# Side-chain replacements in a minibinder against an Imm33-like protein

The target was a bacterial Imm33-like domain-containing protein.

Target sequence: MRSSKEVCLKFDVTPYPIDGGEKLGIAIETIGKLPINGMRLEPENGTCGWFIWCGEEFSEDDDFFKPLHVNHIGNYLPEIEPYLSLPPGFRFLIAGEYEDVWHDPELGSM

Starting binder sequence: QKKKNLDEFFREFARRVFQRAVNIFRRRGKTLRGLAYFFAAVDNEFRKLRKHPELSERQRKIIRRIFRRELRRAKRRLRQQ

Computed backbone of the complex, before any changes:
Amino acid sequence: MRSSKEVCLKFDVTPYPIDGGEKLGIAIETIGKLPINGMRLEPENGTCGWFIWCGEEFSEDDDFFKPLHVNHIGNYLPEIEPYLSLPPGFRFLIAGEYEDVWHDPELGSM
Amino acid sequence: QKKKNLDEFFREFARRVFQRAVNIFRRRGKTLRGLAYFFAAVDNEFRKLRKHPELSERQRKIIRRIFRRELRRAKRRLRQQ
């Protein structure tokens, strides 16, 4: 598994602080589907700002994104761990060997 | 249908997508979680459009430009509520 240092180096960003006690939003019921989507909004109130879902479909259900502590992600979706130090405004899309990581300026300024 | 009609189709589609996403955000208040639902909904609908096999690269550029413009308009509405 690649380290978060290796990912941040590859995409030429300084790792953004993340704490294992912070929470992210993850669509647990979608785990196992591809691609794995991630986007990092500005952190607030004990959140790291990440929102993660898998597959080609989105649900408006109020509990689609469930809270999960960062230090527990290895039990659910260890594939995303190397990406979690990417700074707010970053997105990723991964599927096996496929990897797309980019900065989305539209995620900021809300 | 001509190129002009296709542009109008994309504008209409984009407006519907963003109106739905704004409504999704408003139902959840002005929260980070609500913003996540807004962007996920937009991404889902835009992904459906990008799967259309007959779009030329020129048409894909037009779609991206229209979506960026409409996204910025929608974000302004979110800030005004």

All structures and binding outcomes described here came from a model, and none was measured.

## 1. Positions 32 and 36

The first design combined L to Y at position 32 with A to Y at position 36, both in the binder's second helix. L32 had rested against the target's L41, E44 and F51, and A36 against its F51 and F65. Compared with the parent (the best design so far), this variant ranked far lower for predicted binding. It could not be placed confidently on the target. The rings probably crowded a close fit, though neither was tested alone.

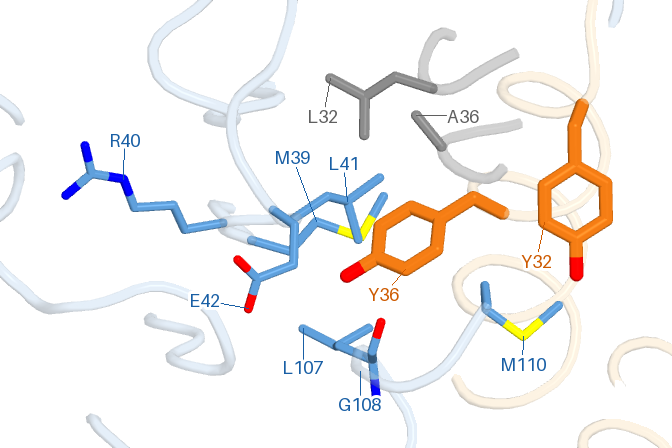
L to Y at 32 and A to Y at 36, overlaid on the parent's pose near target M39, L41 and L107, with old side chains gray, new ones orange and target residues blue. The close-ups each come from a single predicted structure, whose polar contacts are dashed; some don't hold up in repeat predictions, and the text doesn't count them.

## 2. Position 39

Next came F to L at position 39, where the second-helix ring had touched the target's M39, L41, E106 and L107. The computed verdict was detrimental. No reliable pose emerged, perhaps because leucine filled this largely hydrophobic site less well.

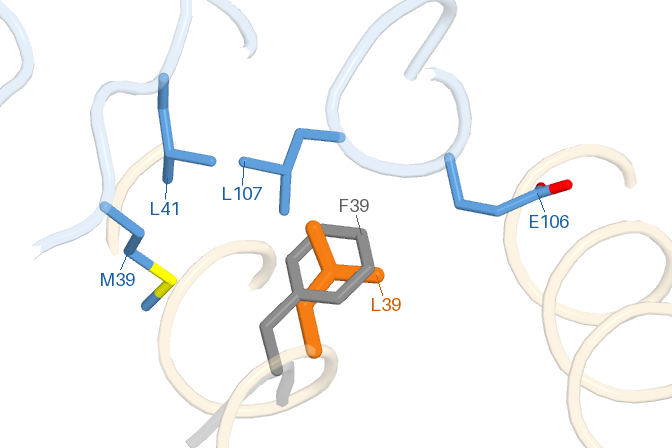
F to L at 39, overlaid on the parent's pose beside target M39, L41, E106 and L107.

## 3. Position 20

R to E at position 20 altered a first-helix residue that had formed a salt bridge with the target's E60. The replacement was expected to make the binder inferior to the parent. Its placement was uncertain, and the reversed charge presumably turned attraction into repulsion.

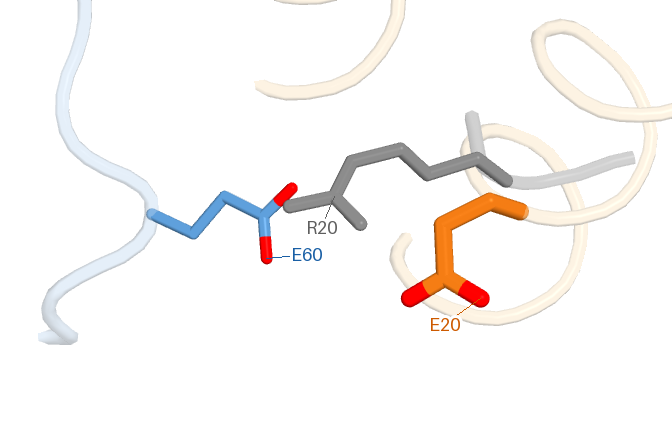
R to E at 20, with target E60.

## 4. Position 25

F to Y at position 25 added a hydroxyl to a first-helix ring with no consistent target contact. Modelled engagement improved, and this design became the parent. Y25 reached the target's M110, while binder F39 lost touch with target L41 and binder R79 lost its hydrogen bond to the target's S109 backbone. The longer side chain may have extended the interface enough to outweigh those losses.

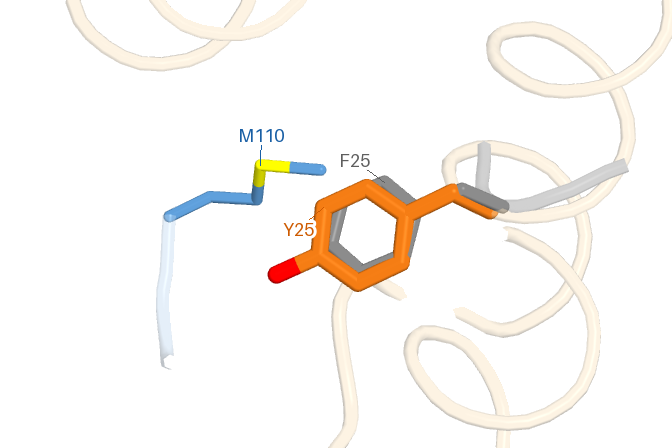
F to Y at 25, with target M110.

## 5. Position 39

In this parent, binder F39 lay against the target's M39, E106 and L107. With F to S at position 39, predicted affinity decreased sharply. The model found no convincing arrangement, probably because a small polar serine left the hydrophobic site unfilled.

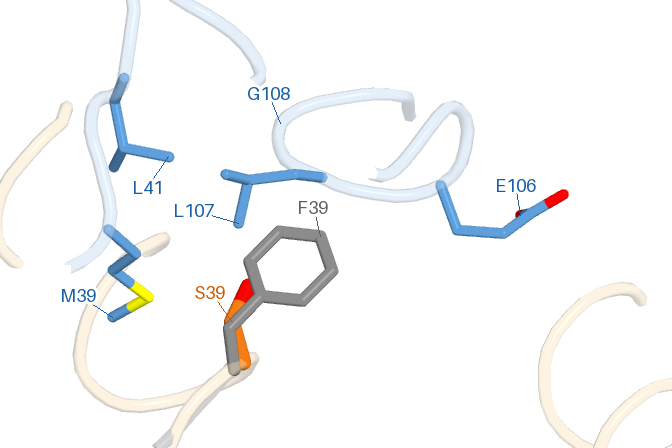
F to S at 39, with target M39, L41, E106 and L107.

## 6. Position 20

R to M at position 20 removed an arginine that both leaned on the target's E60 and paired with its charge. Computed binding was lower. M20 only grazed E60, although binder F39 and D43 gained packing against target L41 and R91, respectively. A long neutral chain apparently could not substitute for the charge.

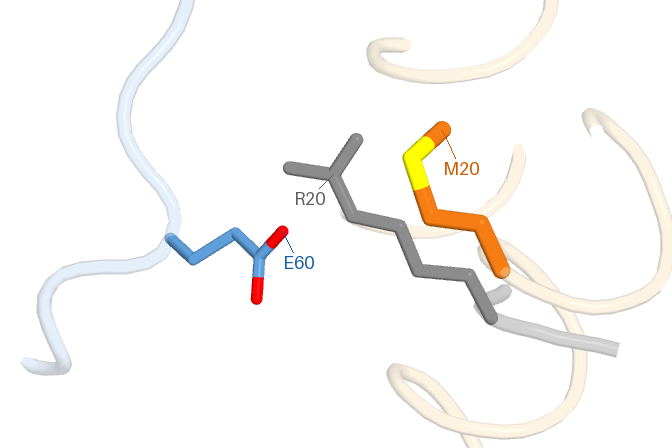
R to M at 20, with target E60.

## 7. Position 39

F to Y at position 39 added a hydroxyl to the ring lying against the target's M39, E106 and L107. Set beside the parent, the variant ranked lower for predicted binding. Yet Y39 kept those neighbors, added target L41, and hydrogen-bonded to the backbone of target E106 and G108. The contacts did not explain the loss, though stripping water from the hydroxyl may have been costly.

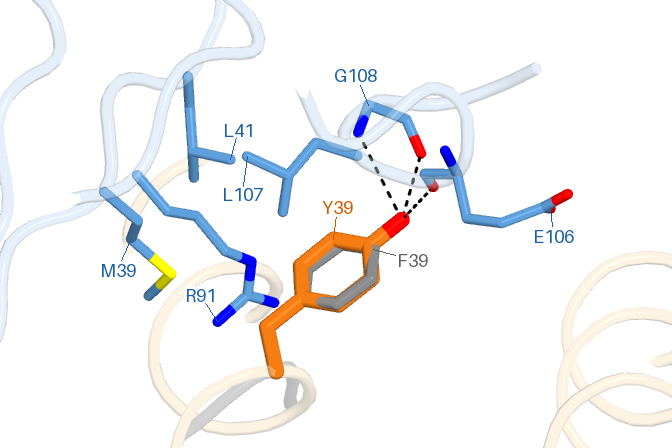
F to Y at 39, with target M39, L41, E106, L107 and G108.

## 8. Position 47

R to V at position 47, in the second helix, replaced a hydrogen-bond partner of the target's N37. The model judged the replacement harmful. V47 made no lasting target contact, although binder R33 gained packing on target F65. Valine presumably lacked both the reach and the polar tip needed here.

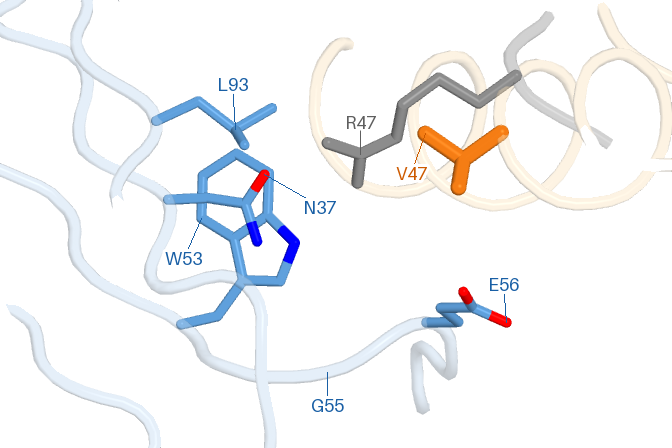
R to V at 47, with target N37, W53, G55 and E56.

## 9. Position 28

Binder R28, in the first helix, had formed a salt bridge with the target's D62 and a hydrogen bond to its E60 backbone. R to W at position 28 gave a binder predicted to be weaker than the parent. W28 merely rested on D62, suggesting that bulk was a poor exchange for polar bonds along this acidic loop.

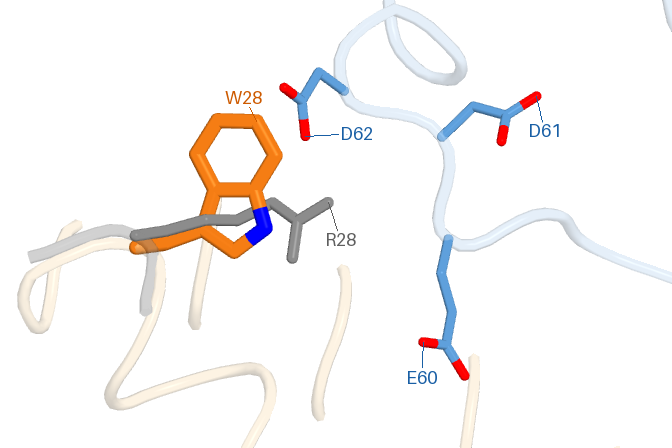
R to W at 28, with target E60, D61 and D62.

## 10. Position 37

Y to H at position 37 changed a well-connected second-helix residue. Y37 had packed against the target's F58, E60, F64 and F65 and hydrogen-bonded to the backbone of its D61, D62, F64 and F65. Modelled engagement was greatly reduced. H37 kept the phenylalanine contacts but lost E60 and the hydrogen bonds. Despite small gains elsewhere, binder Y25 also left target M110. A shorter, polar ring probably suited this hydrophobic cluster poorly.

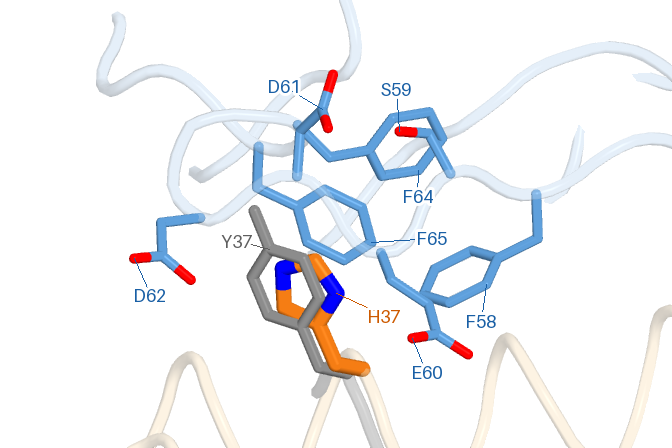
Y to H at 37, with target F58, E60, D62, F64 and F65.

## 11. Position 37

Y to M at position 37 replaced the same tyrosine, with its aromatic neighbors and backbone hydrogen bonds. Predicted affinity increased, and the replacement was carried forward. M37 packed against the target's F58, E60 and F65, while binder R33 and F39 gained contact with target F65 and L41, respectively. Methionine also lacked the hydrogen bonds, so their loss alone could hardly explain the histidine result. A flexible, nonpolar fit seemed to matter more.

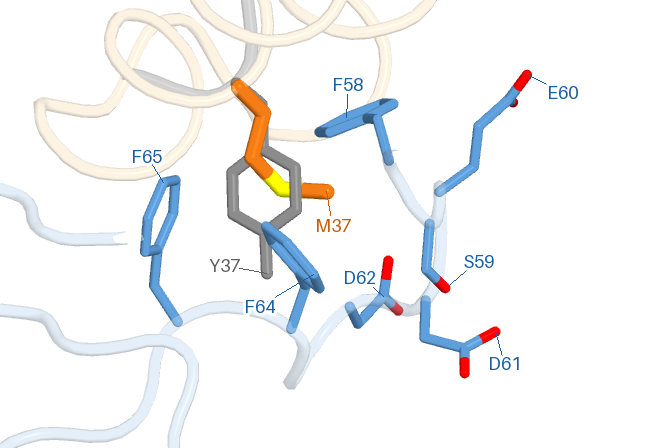
Y to M at 37, with target F58, E60, D62, F64 and F65.

## 12. Positions 37 and 48

This design paired M to F at position 37 with K to L at position 48, both in the second helix. M37 had touched the target's F58, E60 and F65, and K48 had formed a salt bridge with its E57. Computed binding was much lower, and no dependable pose was found. The rigid ring, the lost charge or both could have been responsible.

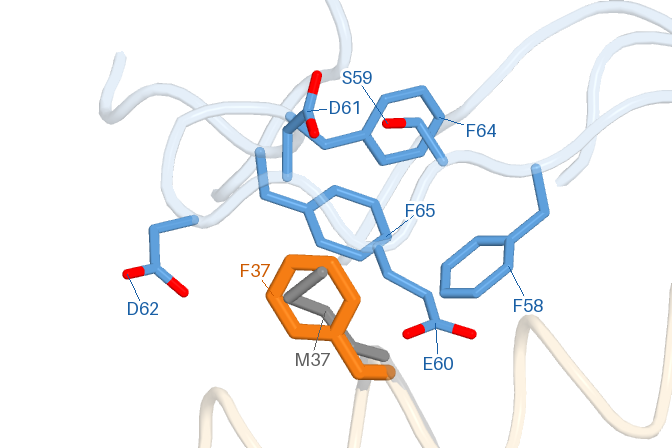
M to F at 37, with target F58, E60, F64 and F65.

## 13. Position 41

A to L at position 41 enlarged a second-helix residue that touched the target's F58. Against the parent, the variant ranked higher for predicted binding and took its place. The new leucine still met F58, and binder A40 gained contact with target F65, although binder F39 lost target L41. The larger side chain likely covered the F58 ring more fully.

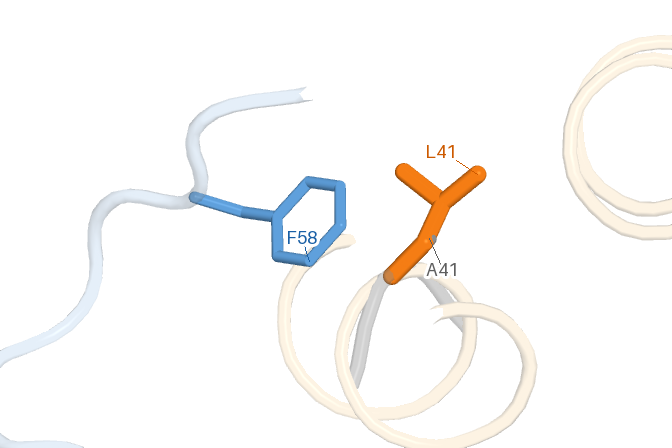
A to L at 41, with target F58.

## 14. Position 20

R to H at position 20 again replaced the salt-bridge partner of the target's E60. The predicted effect was unfavorable. H20 touched E60 and hydrogen-bonded to it, and binder F39 regained target L41. Histidine is mostly uncharged at neutral pH, so this result also pointed to a need for positive charge.

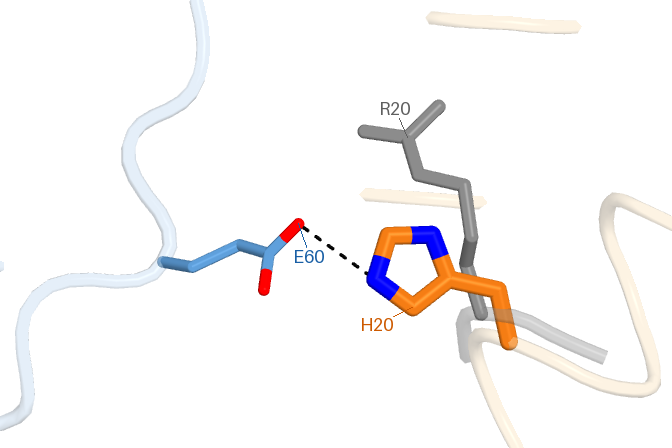
R to H at 20, with target E60.

## 15. Position 33

Binder R33, in the second helix, had lain against the target's F51 and F65 and hydrogen-bonded to the F65 backbone. R to D at position 33 was expected to leave the binder on par with the parent, which was retained. D33 scarcely reached either ring, and binder I24 and A40 lost packing contacts. Binder R27 and R28, however, made new polar bonds to target D62, which may have compensated.

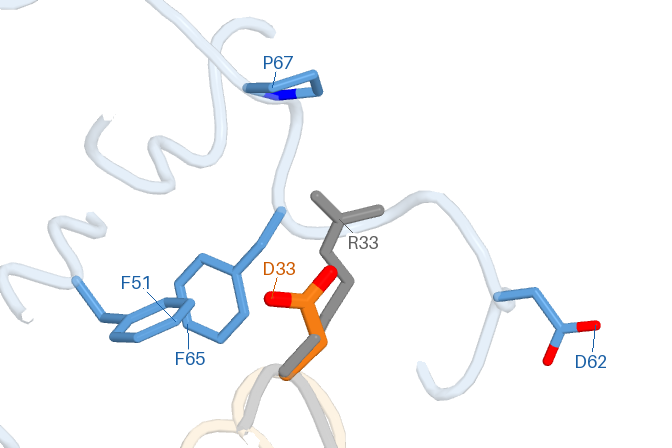
R to D at 33, with target F51, D62, F65 and P67.

## 16. Position 33

R to E at position 33 put a longer acid in place of the same arginine beside the target's F51 and F65. Modelled engagement was comparable, and the parent again stood. E33 touched only F51. Binder R28 gained a hydrogen bond to the target's D62 backbone, while binder I24 and Y25 lost target F58 and M110, respectively. Tolerance of both acids suggested that arginine's charge contributed little here.

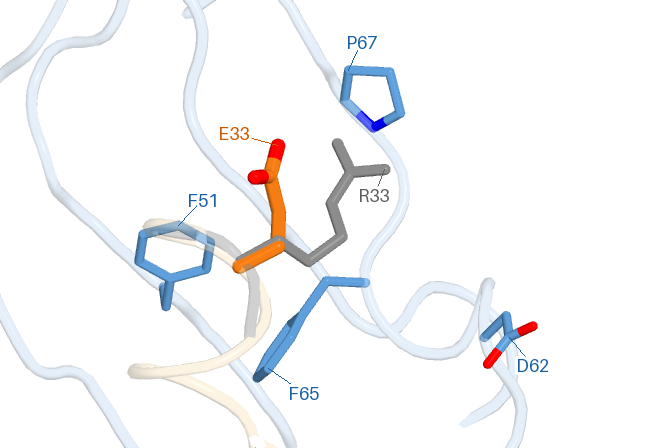
R to E at 33, with target F51, D62, F65 and P67.

## 17. Position 71

Binder L71, in the third helix, had rested on the target's E106. After L to Y at position 71, predicted affinity fell. Y71 still touched E106, while binder F39 gained target L41 and binder I24 lost target F58. These shifts offered no clear explanation.

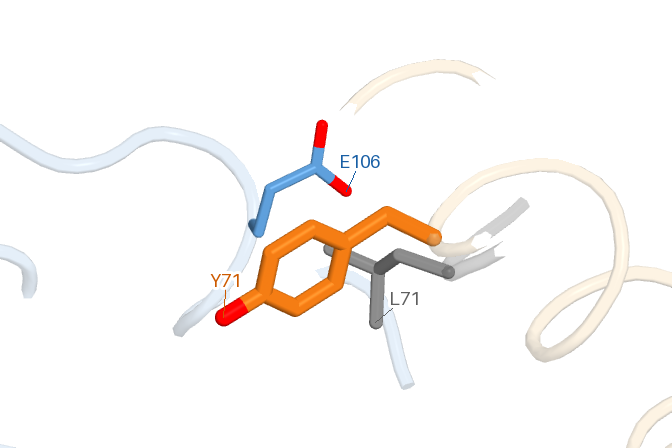
L to Y at 71, with target E106.

## 18. Position 39

F to L at position 39 was tried again, now in a parent whose ring touched the target's M39 and L107. Computed binding was lower. L39 kept both neighbors, but binder I24 lost target F58. Together with serine and tyrosine, this suggested a site that preferred a large, flat and wholly nonpolar side chain.

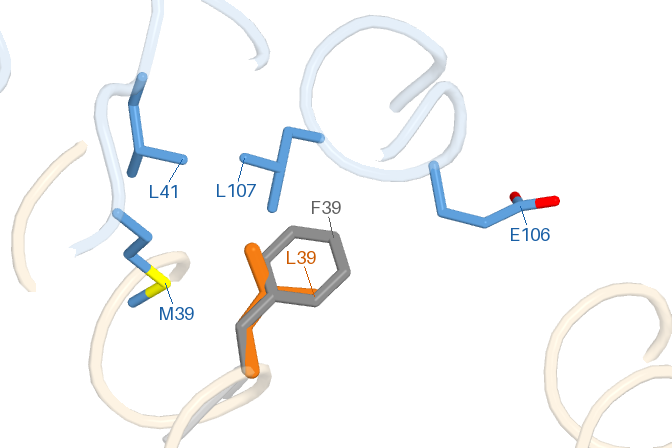
F to L at 39, with target M39, L41, E106 and L107.

## 19. Positions 33 and 43

R to F at position 33 was combined with D to A at position 43, both in the second helix. R33 had contacted the target's F51 and F65, and D43 had formed a salt bridge with its R91. Relative to the parent, the design ranked higher for predicted binding, and both replacements were kept.

F33 spread across the target's G25, F51, F65, K66 and P67, whereas A43 only brushed its W53 and R91. Binder R27 gained a salt bridge to target D62 as binder R28 traded its own for a backbone hydrogen bond, and binder I24 and N44 lost packing on target F58. Broader nonpolar contact at position 33 was a plausible cause, but neither replacement was tested alone.

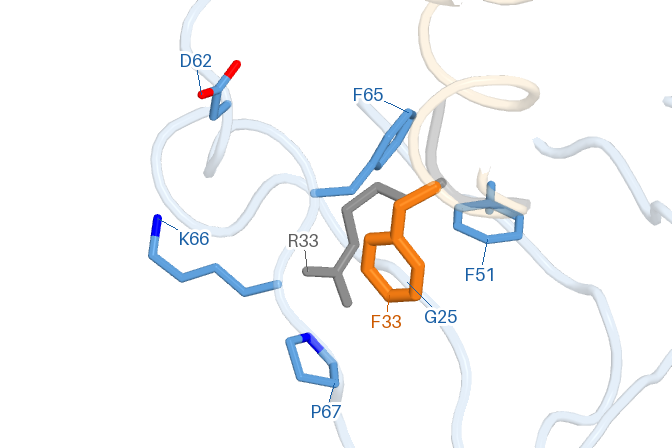
R to F at 33, with target G25, F51, F65, K66 and P67.

## The resulting binder

The best design overall carried F to Y at position 25, R to F at 33, Y to M at 37, A to L at 41 and D to A at 43. Its modelled interface was confident, and it ranked far above the starting binder for predicted binding.

Final binder sequence: QKKKNLDEFFREFARRVFQRAVNIYRRRGKTLFGLAMFFALVANEFRKLRKHPELSERQRKIIRRIFRRELRRAKRRLRQQ

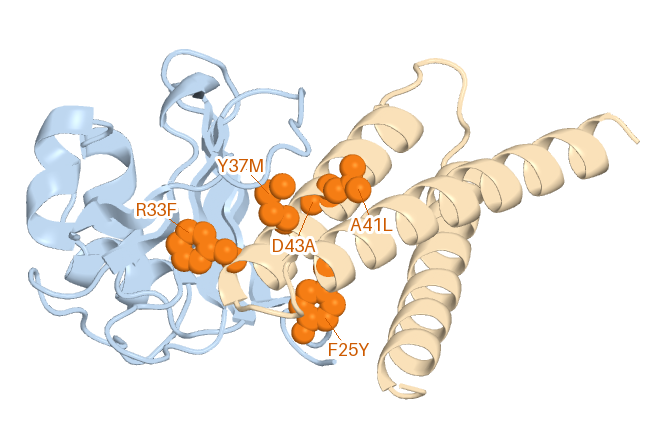
The final complex, with the target pale blue, the binder pale orange and side chains that differ from the start as orange spheres.

## What the predictions favored against this target

The predictions favored a nonpolar face on the binder's second helix, covering the target's F51, F58 and F65 and the neighboring patch around its M39 and L107. On the binder, methionine suited position 37, leucine 41, and phenylalanine outperformed every alternative tried at 39. Position 33 tolerated either charge and did best as phenylalanine, though only in company with alanine at 43. Tyrosine at 25 extended the interface to the target's M110.

Around this core, the predictions favored arginines at binder positions 20 and 28, facing the target's acidic loop from E60 to D62, and at 47, reaching its N37. They argued against giving up those arginines, placing histidine at 37 or tyrosine at 71, combining tyrosines at 32 and 36, or pairing phenylalanine at 37 with leucine at 48. Extra hydrogen bonds were no guarantee of better predicted binding, which seemed to depend more on matching each side chain's shape and polarity to its site.